Reading an antibody interface on an ArsR-type protein

The binder covers a mostly helical surface of the HTH arsR-type domain-containing protein from Anaerolinea thermolimosa. This surface combines a hydrophobic patch, a helix studded with charges, and an exposed strand edge. The structures here are models, and every effect on binding is a prediction drawn from them.

Target sequence: MITFMDANISSEPVAISTLSVFFDAIGQPTRLKILLTIGKGEACVCHLESRLGIRQAVISQHLMVLRDIQLVEAERSGRNIFYHLTHPEIIEPIIRLGEILGIPAEELLSLSQKPYPGCPCPQCNPSENPLLSCARKPSEPNHTHSS

Starting antibody Fv: VH: QVQLVQSGAEVKKPGSSVKVSCKASGGTSSNNYISWVRQAPGQGLEWMGWIDIYEGNTNYAQKFQGRVIITADESSNTAYMELNSLKSEDTAVYYCAKRIFIDVEEGNSLPLKYGEIWGQGTMVTVSS VL: DIVLTQTPLSLPVSLGDQASISCRSSQSVVQFFGTYYLHWYLQKPGQSPKLLIYKASNRVSGVPDRFSGSGSGTDFTLKISRVEAEDLGVYFCSQDIYFLPATFGAGTKLELK

Co-folded model of the target and the binder:
């Protein structure tokens, strides 16, 4: 049950509500990492899993939240789905807020750097070594994927 | 396909409480929210609140604040709506509803399209 | 709460007529990136409501193209180009601006003359 006074301020103007939802969406640690890892480029779920150490199902759930509020879009390229920011200009304000808080810009920007060592995604593994492929691993529930 | 199955009809006395369940099943992309809407006989639709099934966040309509409790059990994909201090004007059909997401390829794009699944409704009758 | 005012409350038609239903909101229903969080439902007797149009103008898959939604800001319209018997029932508009309570209009009963 919500007991805070802010939960009862339902007559807030839409502008405040919009900004609040935006900050809630990007302020969740996993979603913030996803946004910074995508950056001004693009990433597939496999890259995000490898870079962030977070299972693909969890990544996909967070991507759905970001897609629902139109911060992220999906595009198919070959056999892969890549995600990009609809408004990559949001990265600069995030970096600037980090600097105000004492976080060096390069620390946040490093999340989007490629290649990431050992990442099996098509951008980090362009030779498509089958042992490093984004195909499902043998221990996962669906073993029909070749790796 | 996502399906929402609600618990059965209930007859309640004034002053009591009712708890209606809504079980989500089926494999498809959907948001995590389940909404509760009621409809008194011959009347329009009235939104009561929603819950994020996985994170537990809730939002309630002002009219029901303090009387409604919406909860969820993530492990069973079930949401619950409890309405306390029942009055005869709470006699209504209570629905749960869930927005679903549909990926549709348009060239190389995968735009997010929407659908919505409603439970079958649960009649709650409040009478002496 | 955002109040949605539907007009008319009752709309008698003959089959084959064009029908037009208005929904006016007490404040803007525009949120993220110019998107309208206003939707249209049809409820037939004894049935759950069915979503027809989402975000002002997008038809749900399987909804016939004789249904169209339009509008902006606070003024929205649902049109049916040629009313068929299966279209009769009560139409509701709704809004679900994030972090605000969702609301429904009072409904418009589309019925035969």
């Amino acid at each position: 049950m919500i007991t805070f006074m802010d939960a009862n301020i339902s007559s807030e103007p839409v502008a405040i509500s919009t900004l609040s939802v935006f900050f809630d969406a990007i302020g969740q640690p996993t979603r913030l990492k996803i946004l910074l890892t995508i950056g001004k480029g693009e990433a597939c779920v496999c890259h995000l899993e490898s870079r962030l150490g977070i299972r693909q199902a969890v990544i996909s759930q967070h991507l759905m939240v970001l897609r629902d509020i139109q911060l992220v879009e999906a595009e198919r390229s070959g056999r892969n789905i890549f995600y990009h920011l609809t408004h990559p200009e949001i990265i600069e304000p995030i970096i600037r807020l980090g600097e105000i808080l004492g976080i060096p810009a390069e620390e946040l920007l490093s999340l989007s750097q490629k290649p990431y060592p050992g990442c099996p995604c098509p951008q980090c593994n362009p030779s498509e070594n089958p042992l490093l492929s984004c195909a499902r691993k043998p221990s996962e529930p669906n073993h029909t994927h070749s790796s | 396909q996502v399906q929402l199955v609600q618990s059965g009809a209930e007859v309640k006395k004034p002053g009591s409480s009712v708890k209606v369940s809504c079980k989500a099943s089926g494999g498809t992309s959907s948001n995590n929210y389940i909404s509760w809407v009621r409809q008194a006989p011959g009347q329009g639709l009235e939104w009561m609140g929603w819950i994020d099934i996985y994170e537990g966040n809730t939002n309630y309509a002002q009219k029901f604040q303090g009387r409604v409790i919406i909860t969820a059990d993530e492990s069973s994909n079930t949401a619950y709506m409890e309405l306390n201090s029942l009055k005869s004007e709470d006699t209504a059909v209570y629905y749960c509803a869930k927005r679903i997401f549909i990926d549709v390829e348009e060239g190389n794009s995968l735009p997010l399209k929407y659908g919505e699944i409603w439970g079958q409704g649960t009649m709650v009758t409040v009478s002496s | 709460d955002i109040v949605l005012t539907q007009t008319p409350l009752s709309l008698p038609v003959s089959l084959g007529d064009q029908a037009s239903i208005s929904c006016r909101s007490s404040q803007s229903v525009v949120q993220f990136f110019g998107t309208y969080y206003l939707h249209w439902y049809l409820q037939k007797p004894g049935q759950s409501p069915k979503l027809l149009i989402y975000k002002a103008s997008n038809r749900v898959s399987g909804v016939p193209d004789r249904f169209s939604g339009s509008g902006s800001g606070t003024d929205f319209t649902l049109k049916i180009s040629r009313v068929e018997a299966e279209d009769l029932g009560v139409y509701f508009c709704s809004q679900d601006i994030y972090f605000l309570p969702a609301t429904f209009g009072a409904g418009t009963k589309l019925e035969l003359k």

Numbering runs sequentially along each chain. At the start, CDR-H3 lies across target M64, R67 and D68 and pairs its backbone with the strand at A74 and R76. Light-chain phenylalanines cover target V21, I69 and L71. Each variant is built on the running best and compared with it.

The CDR-L1 mutation light-chain F32->G greatly weakens predicted binding. The ring rests against target V21 and I69, whereas glycine only grazes T18 and V21, and the binder moves. Lost hydrophobic cover may contribute, as may the backbone freedom that glycine gives the loop.

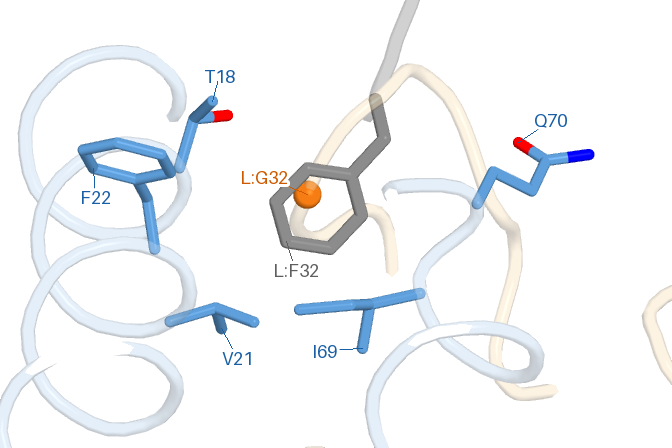
Light-chain F32->G near target T18, V21 and I69, with the old side chain gray, the new one orange and target residues blue. Each close-up shows one of several predicted models, with close polar atoms joined by dashes; only those that persist from model to model count as bonds in the text.

With heavy-chain P111->H in place in CDR-H3, predicted binding rises. Both residues merely brush target R67, so direct contact does not explain the gain. The binder resettles and heavy-chain L110 reaches target E75, suggesting that removing proline's constraint lets the loop fit better. This variant becomes the running best.

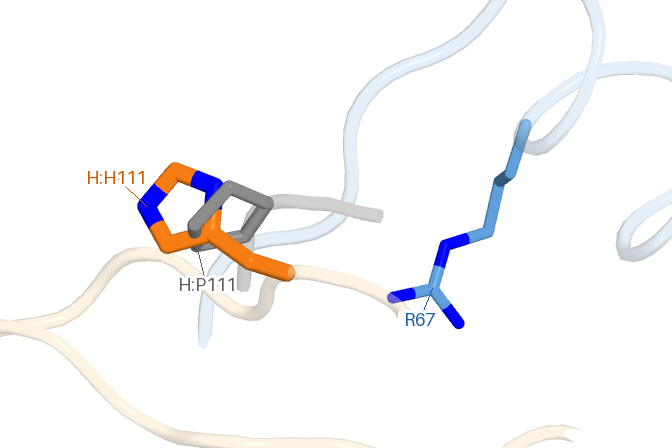
Heavy-chain P111->H beside target R67.

Under heavy-chain S30->D in CDR-H1, the computed affinity hardly moves. Serine lies against target M64, while aspartate only skims Q61 in an altered pose. The new charge finds no partner, and the mutation is set aside.

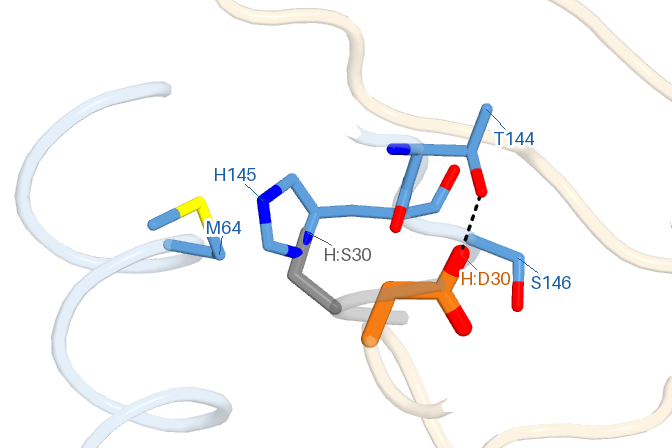
Heavy-chain S30->D with target M64, T144, H145 and S146.

In simulations, the CDR-L3 variant light-chain Y98->L is predicted to bind about as favorably as the running best. Tyrosine touches target V65 and I69 and hydrogen-bonds to D68; leucine keeps only I69. The hydroxyl seems dispensable, perhaps because other binder residues also engage target D68. Tyrosine stays for now.

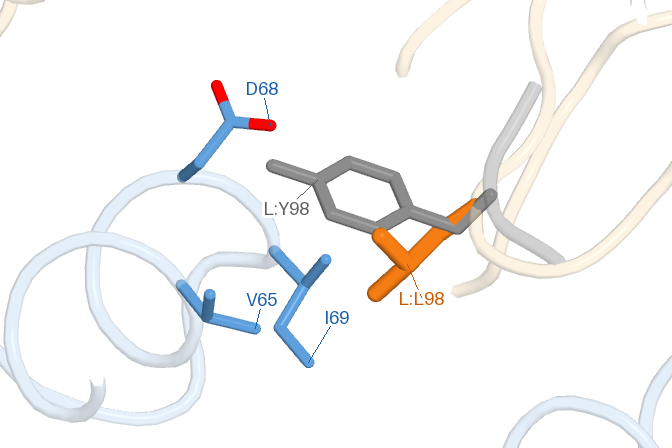
Light-chain Y98->L with target V65, D68 and I69.

Together, heavy-chain G27->W and S30->R in CDR-H1 and Y114->D in CDR-H3 sharply weaken modeled binding. Position 27 makes no lasting contact either way, arginine loses serine's contact with target M64, and aspartate gives up tyrosine's hydrogen bond and packing with D68. As the binder moves, heavy-chain N32 loses target Q61 and framework heavy-chain E74 loses its salt bridge to target R55. Repulsion from target D68 is plausible, but no mutation is isolated.

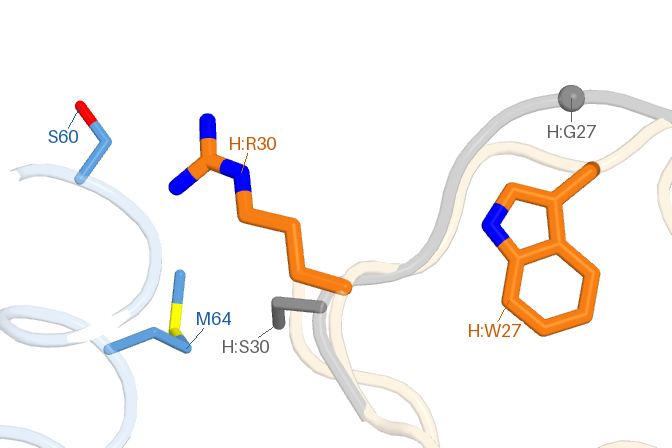
Heavy-chain S30->R and G27->W near target S60 and M64, with the old binder laid onto the new pose.

With heavy-chain S109->T in CDR-H3, predicted binding stays about level. Serine sits loosely by target A74 and E75, whereas threonine touches E73 and hydrogen-bonds to it. An exposed hydrogen bond competes with water, which may be why it earns little. The running best stands.

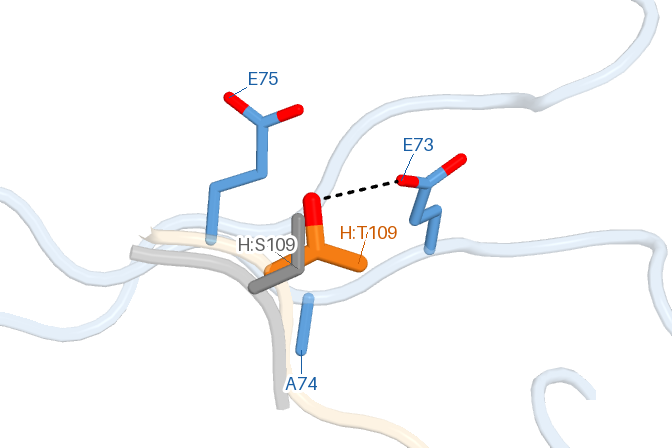
Heavy-chain S109->T with target E73, A74 and E75.

Under heavy-chain Y54->L in CDR-H2, the expected affinity moves downward. Tyrosine leans on target A57, but leucine only grazes Q61 and H62. The repositioned binder gains a salt bridge from heavy-chain E55 to target R31, yet loses its links to target R55 and Q61, and heavy-chain L112 leaves D68. The cost may lie in this wider rearrangement.

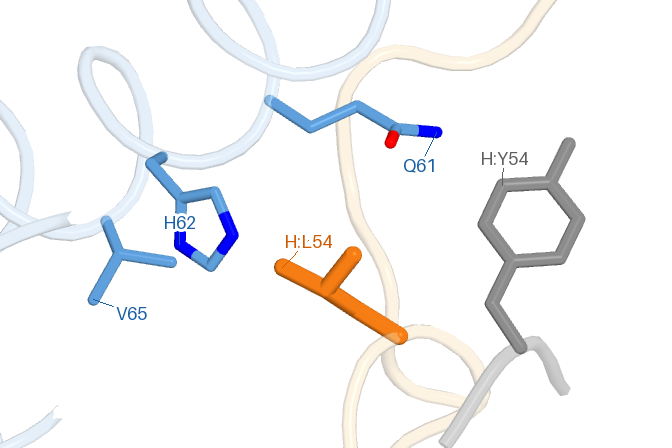
Heavy-chain Y54->L near target Q61, H62 and V65, with the old binder laid onto the new pose.

The variant combining heavy-chain D103->L and V104->A in CDR-H3 with light-chain Y98->R is predicted to bind less favorably than the running best. Leucine trades a salt bridge with target R67 for contact with M64 and H143, while position 104 stays off the target. Arginine leaves target V65 and I69 for V21 and forms a salt bridge with D68. The heavy chain again loses its links to target R55 and Q61. The new charge pair apparently cannot offset these losses.

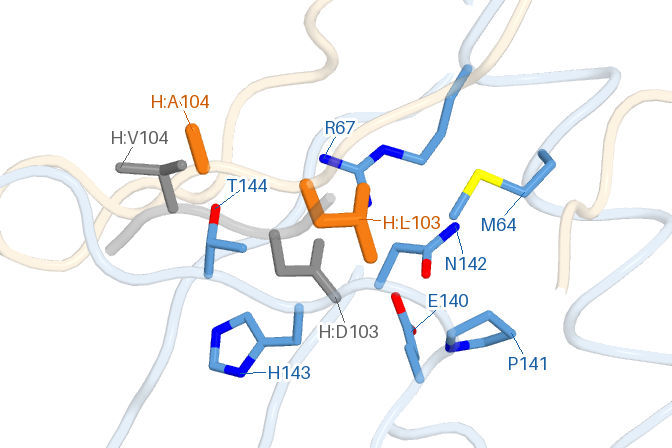
Heavy-chain D103->L and V104->A with target M64, R67 and E140 through T144.

Heavy-chain T28->S and N31->D in CDR-H1, joined by Y54->N in CDR-H2, leave predicted binding much as it is, and none is kept. Position 28 loses a faint touch on target H143, and position 31 its hydrogen bond to Q61. Asparagine 54 hovers near target R55, A57 and V58 in a changed pose. The tyrosine ring is therefore not always needed; a polar replacement may suit this spot better than leucine.

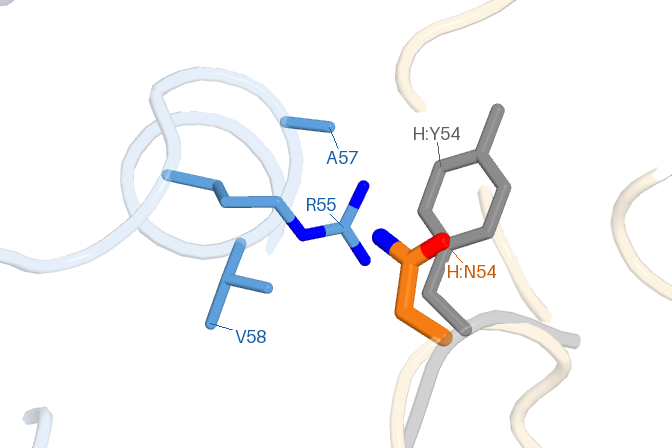
Heavy-chain Y54->N with target R55, A57 and V58.

With heavy-chain R99->K, I102->F and N108->G in CDR-H3, computed binding holds roughly level. Positions 99 and 102 make no lasting target contact before or after. Glycine preserves asparagine's hydrogen bond to target R76, which runs between backbones and needs no side chain. Some neighboring packing is lost, heavy-chain Y54 gains a hydrogen bond to target R55, and the running best is unchanged.

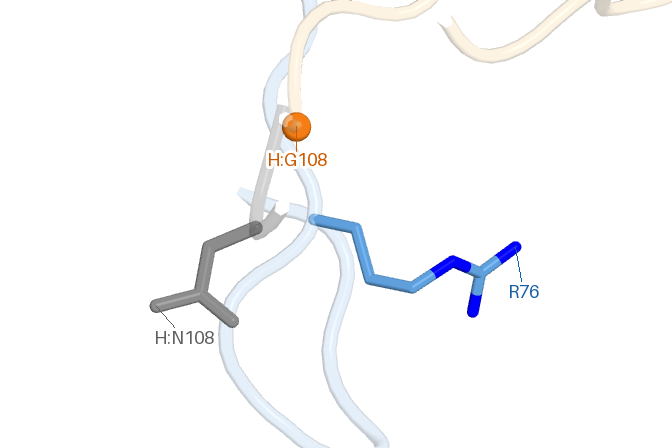
Heavy-chain N108->G beside target R76.

Under light-chain F32->E, the predicted affinity stays about the same. The ring's contacts with target V21, A25 and I69 give way to a faint touch on Q70, and in the new pose light-chain F99 reaches target V65. Ring loss alone thus seems insufficient to explain the earlier glycine result, which may reflect loop flexibility. Phenylalanine is retained.

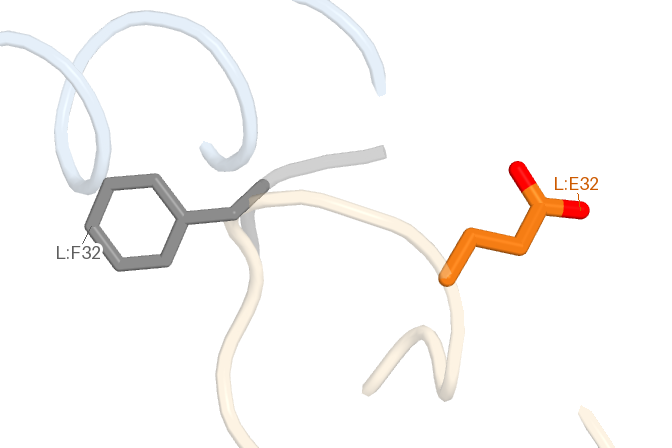
Light-chain F32->E, with the old binder laid onto the new pose and no target residue near enough to draw.

In simulations, the variant with heavy-chain Y54->A and L112->A and light-chain K55->H is predicted to bind far less favorably than the running best. Alanine 54 leaves target A57. In CDR-H3, leucine 112 spans target M64, R67 and D68, but alanine scarcely reaches R67. In CDR-L2, histidine, shorter than lysine and mostly uncharged, loses the salt bridge and hydrogen bond to target D68. The binder moves, again shedding its links to target R55 and Q61. Stripping the central helix of partners probably matters, though the blame cannot be divided.

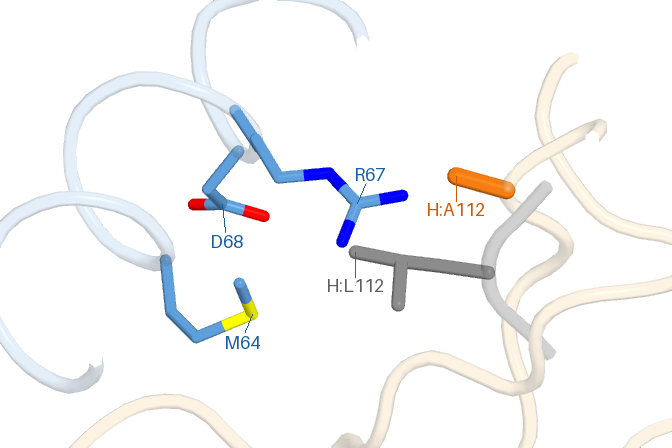
Heavy-chain L112->A with target M64, R67 and D68.

The combination of heavy-chain S30->D and S109->R with light-chain Y98->L strengthens predicted binding. Aspartate keeps serine's contact with target M64. Arginine, where serine made little contact, lies along target E73 and E75 and forms salt bridges with both. Leucine gives up target D68 and I69 and just brushes V65, while light-chain Y37 takes up I69 as the binder resettles. The other mutations are each neutral alone, so arginine's charge pairing is an attractive explanation, but it is never tested by itself. All three pass into the running best.

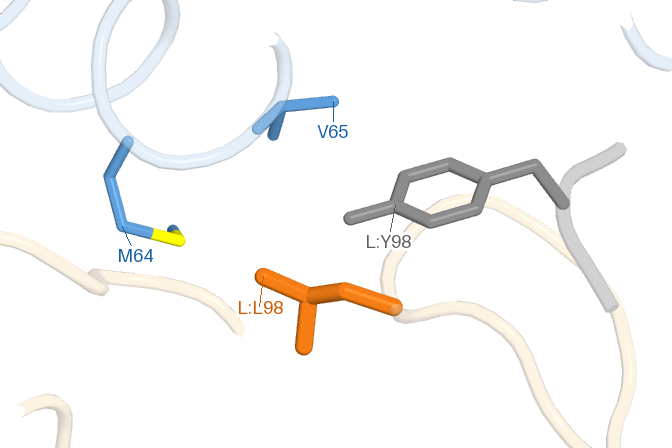
Light-chain Y98->L near target M64 and V65, with the old binder laid onto the new pose.

With heavy-chain L110->W and light-chain F32->Y and F99->N in place, modeled binding falls. Tryptophan keeps leucine's contacts with target A74 and I81 and reaches K137, but loses the backbone hydrogen bond to R67. Tyrosine retains most of the ring's contacts, dropping target T18 and adding a hydrogen bond to Q70. In CDR-L3, asparagine keeps target D24 but abandons A25, V65 and I69. Uncovering that hydrophobic patch is a likely cost, though not an isolated one.

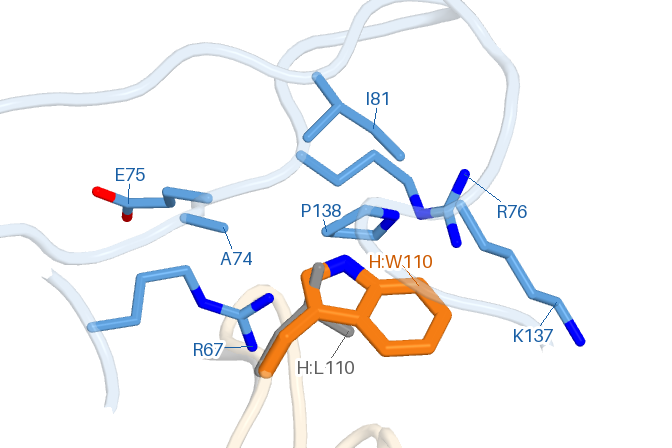
Heavy-chain L110->W with target R67, A74, R76, I81 and K137.

Under heavy-chain F101->I in CDR-H3, the expected affinity is essentially unchanged. Isoleucine keeps target M64 but loses the ring's contact with D68, while heavy-chain L110 regains E75 and R76. A smaller hydrophobic side chain appears sufficient, but with no gain it is not adopted.

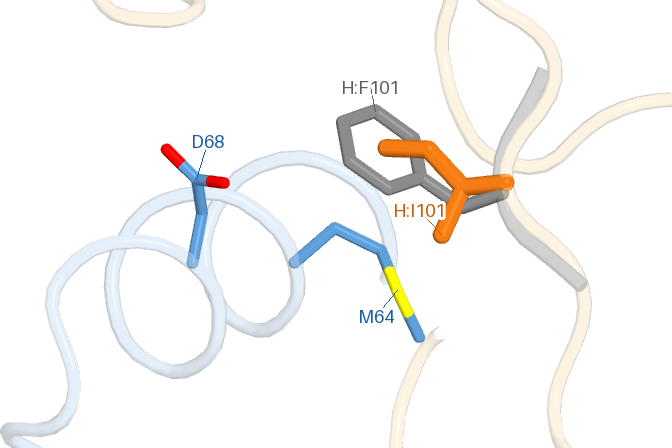
Heavy-chain F101->I with target M64 and D68.

The overall best carries heavy-chain S30->D, S109->R and P111->H and light-chain Y98->L. It is predicted to bind better than the starting design, and its interface is modeled with confidence.

Final design: VH: QVQLVQSGAEVKKPGSSVKVSCKASGGTSDNNYISWVRQAPGQGLEWMGWIDIYEGNTNYAQKFQGRVIITADESSNTAYMELNSLKSEDTAVYYCAKRIFIDVEEGNRLHLKYGEIWGQGTMVTVSS VL: DIVLTQTPLSLPVSLGDQASISCRSSQSVVQFFGTYYLHWYLQKPGQSPKLLIYKASNRVSGVPDRFSGSGSGTDFTLKISRVEAEDLGVYFCSQDILFLPATFGAGTKLELK

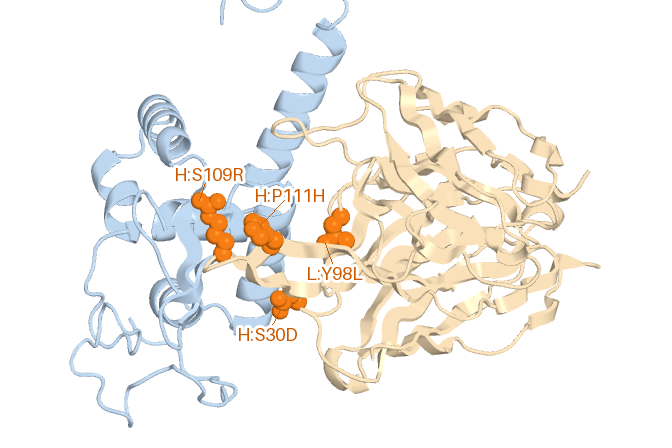
The whole final complex, with the target pale blue, the binder pale orange and side chains that differ from the start as orange spheres.

On the central helix, the predictions favor hydrophobic side chains at heavy-chain 101 and 112, an acid at heavy-chain 103 facing target R67, and heavy-chain Y114 and light-chain K55 around target D68. Along the strand, they favor backbone pairing through heavy-chain 108 and 110, histidine over proline at 111, and arginine at 109 facing target E73 and E75. Light-chain F99 covers the hydrophobic patch together with F32, although glutamate is tolerated at the latter position.

The predictions disfavor glycine at light-chain 32, leucine at heavy-chain 54, and combinations that remove partners of target R67 and D68, although the evidence for several individual positions comes only from grouped mutations. They also count against poses that release target R55 and Q61 from heavy-chain E74 and N32, even when new contacts form elsewhere.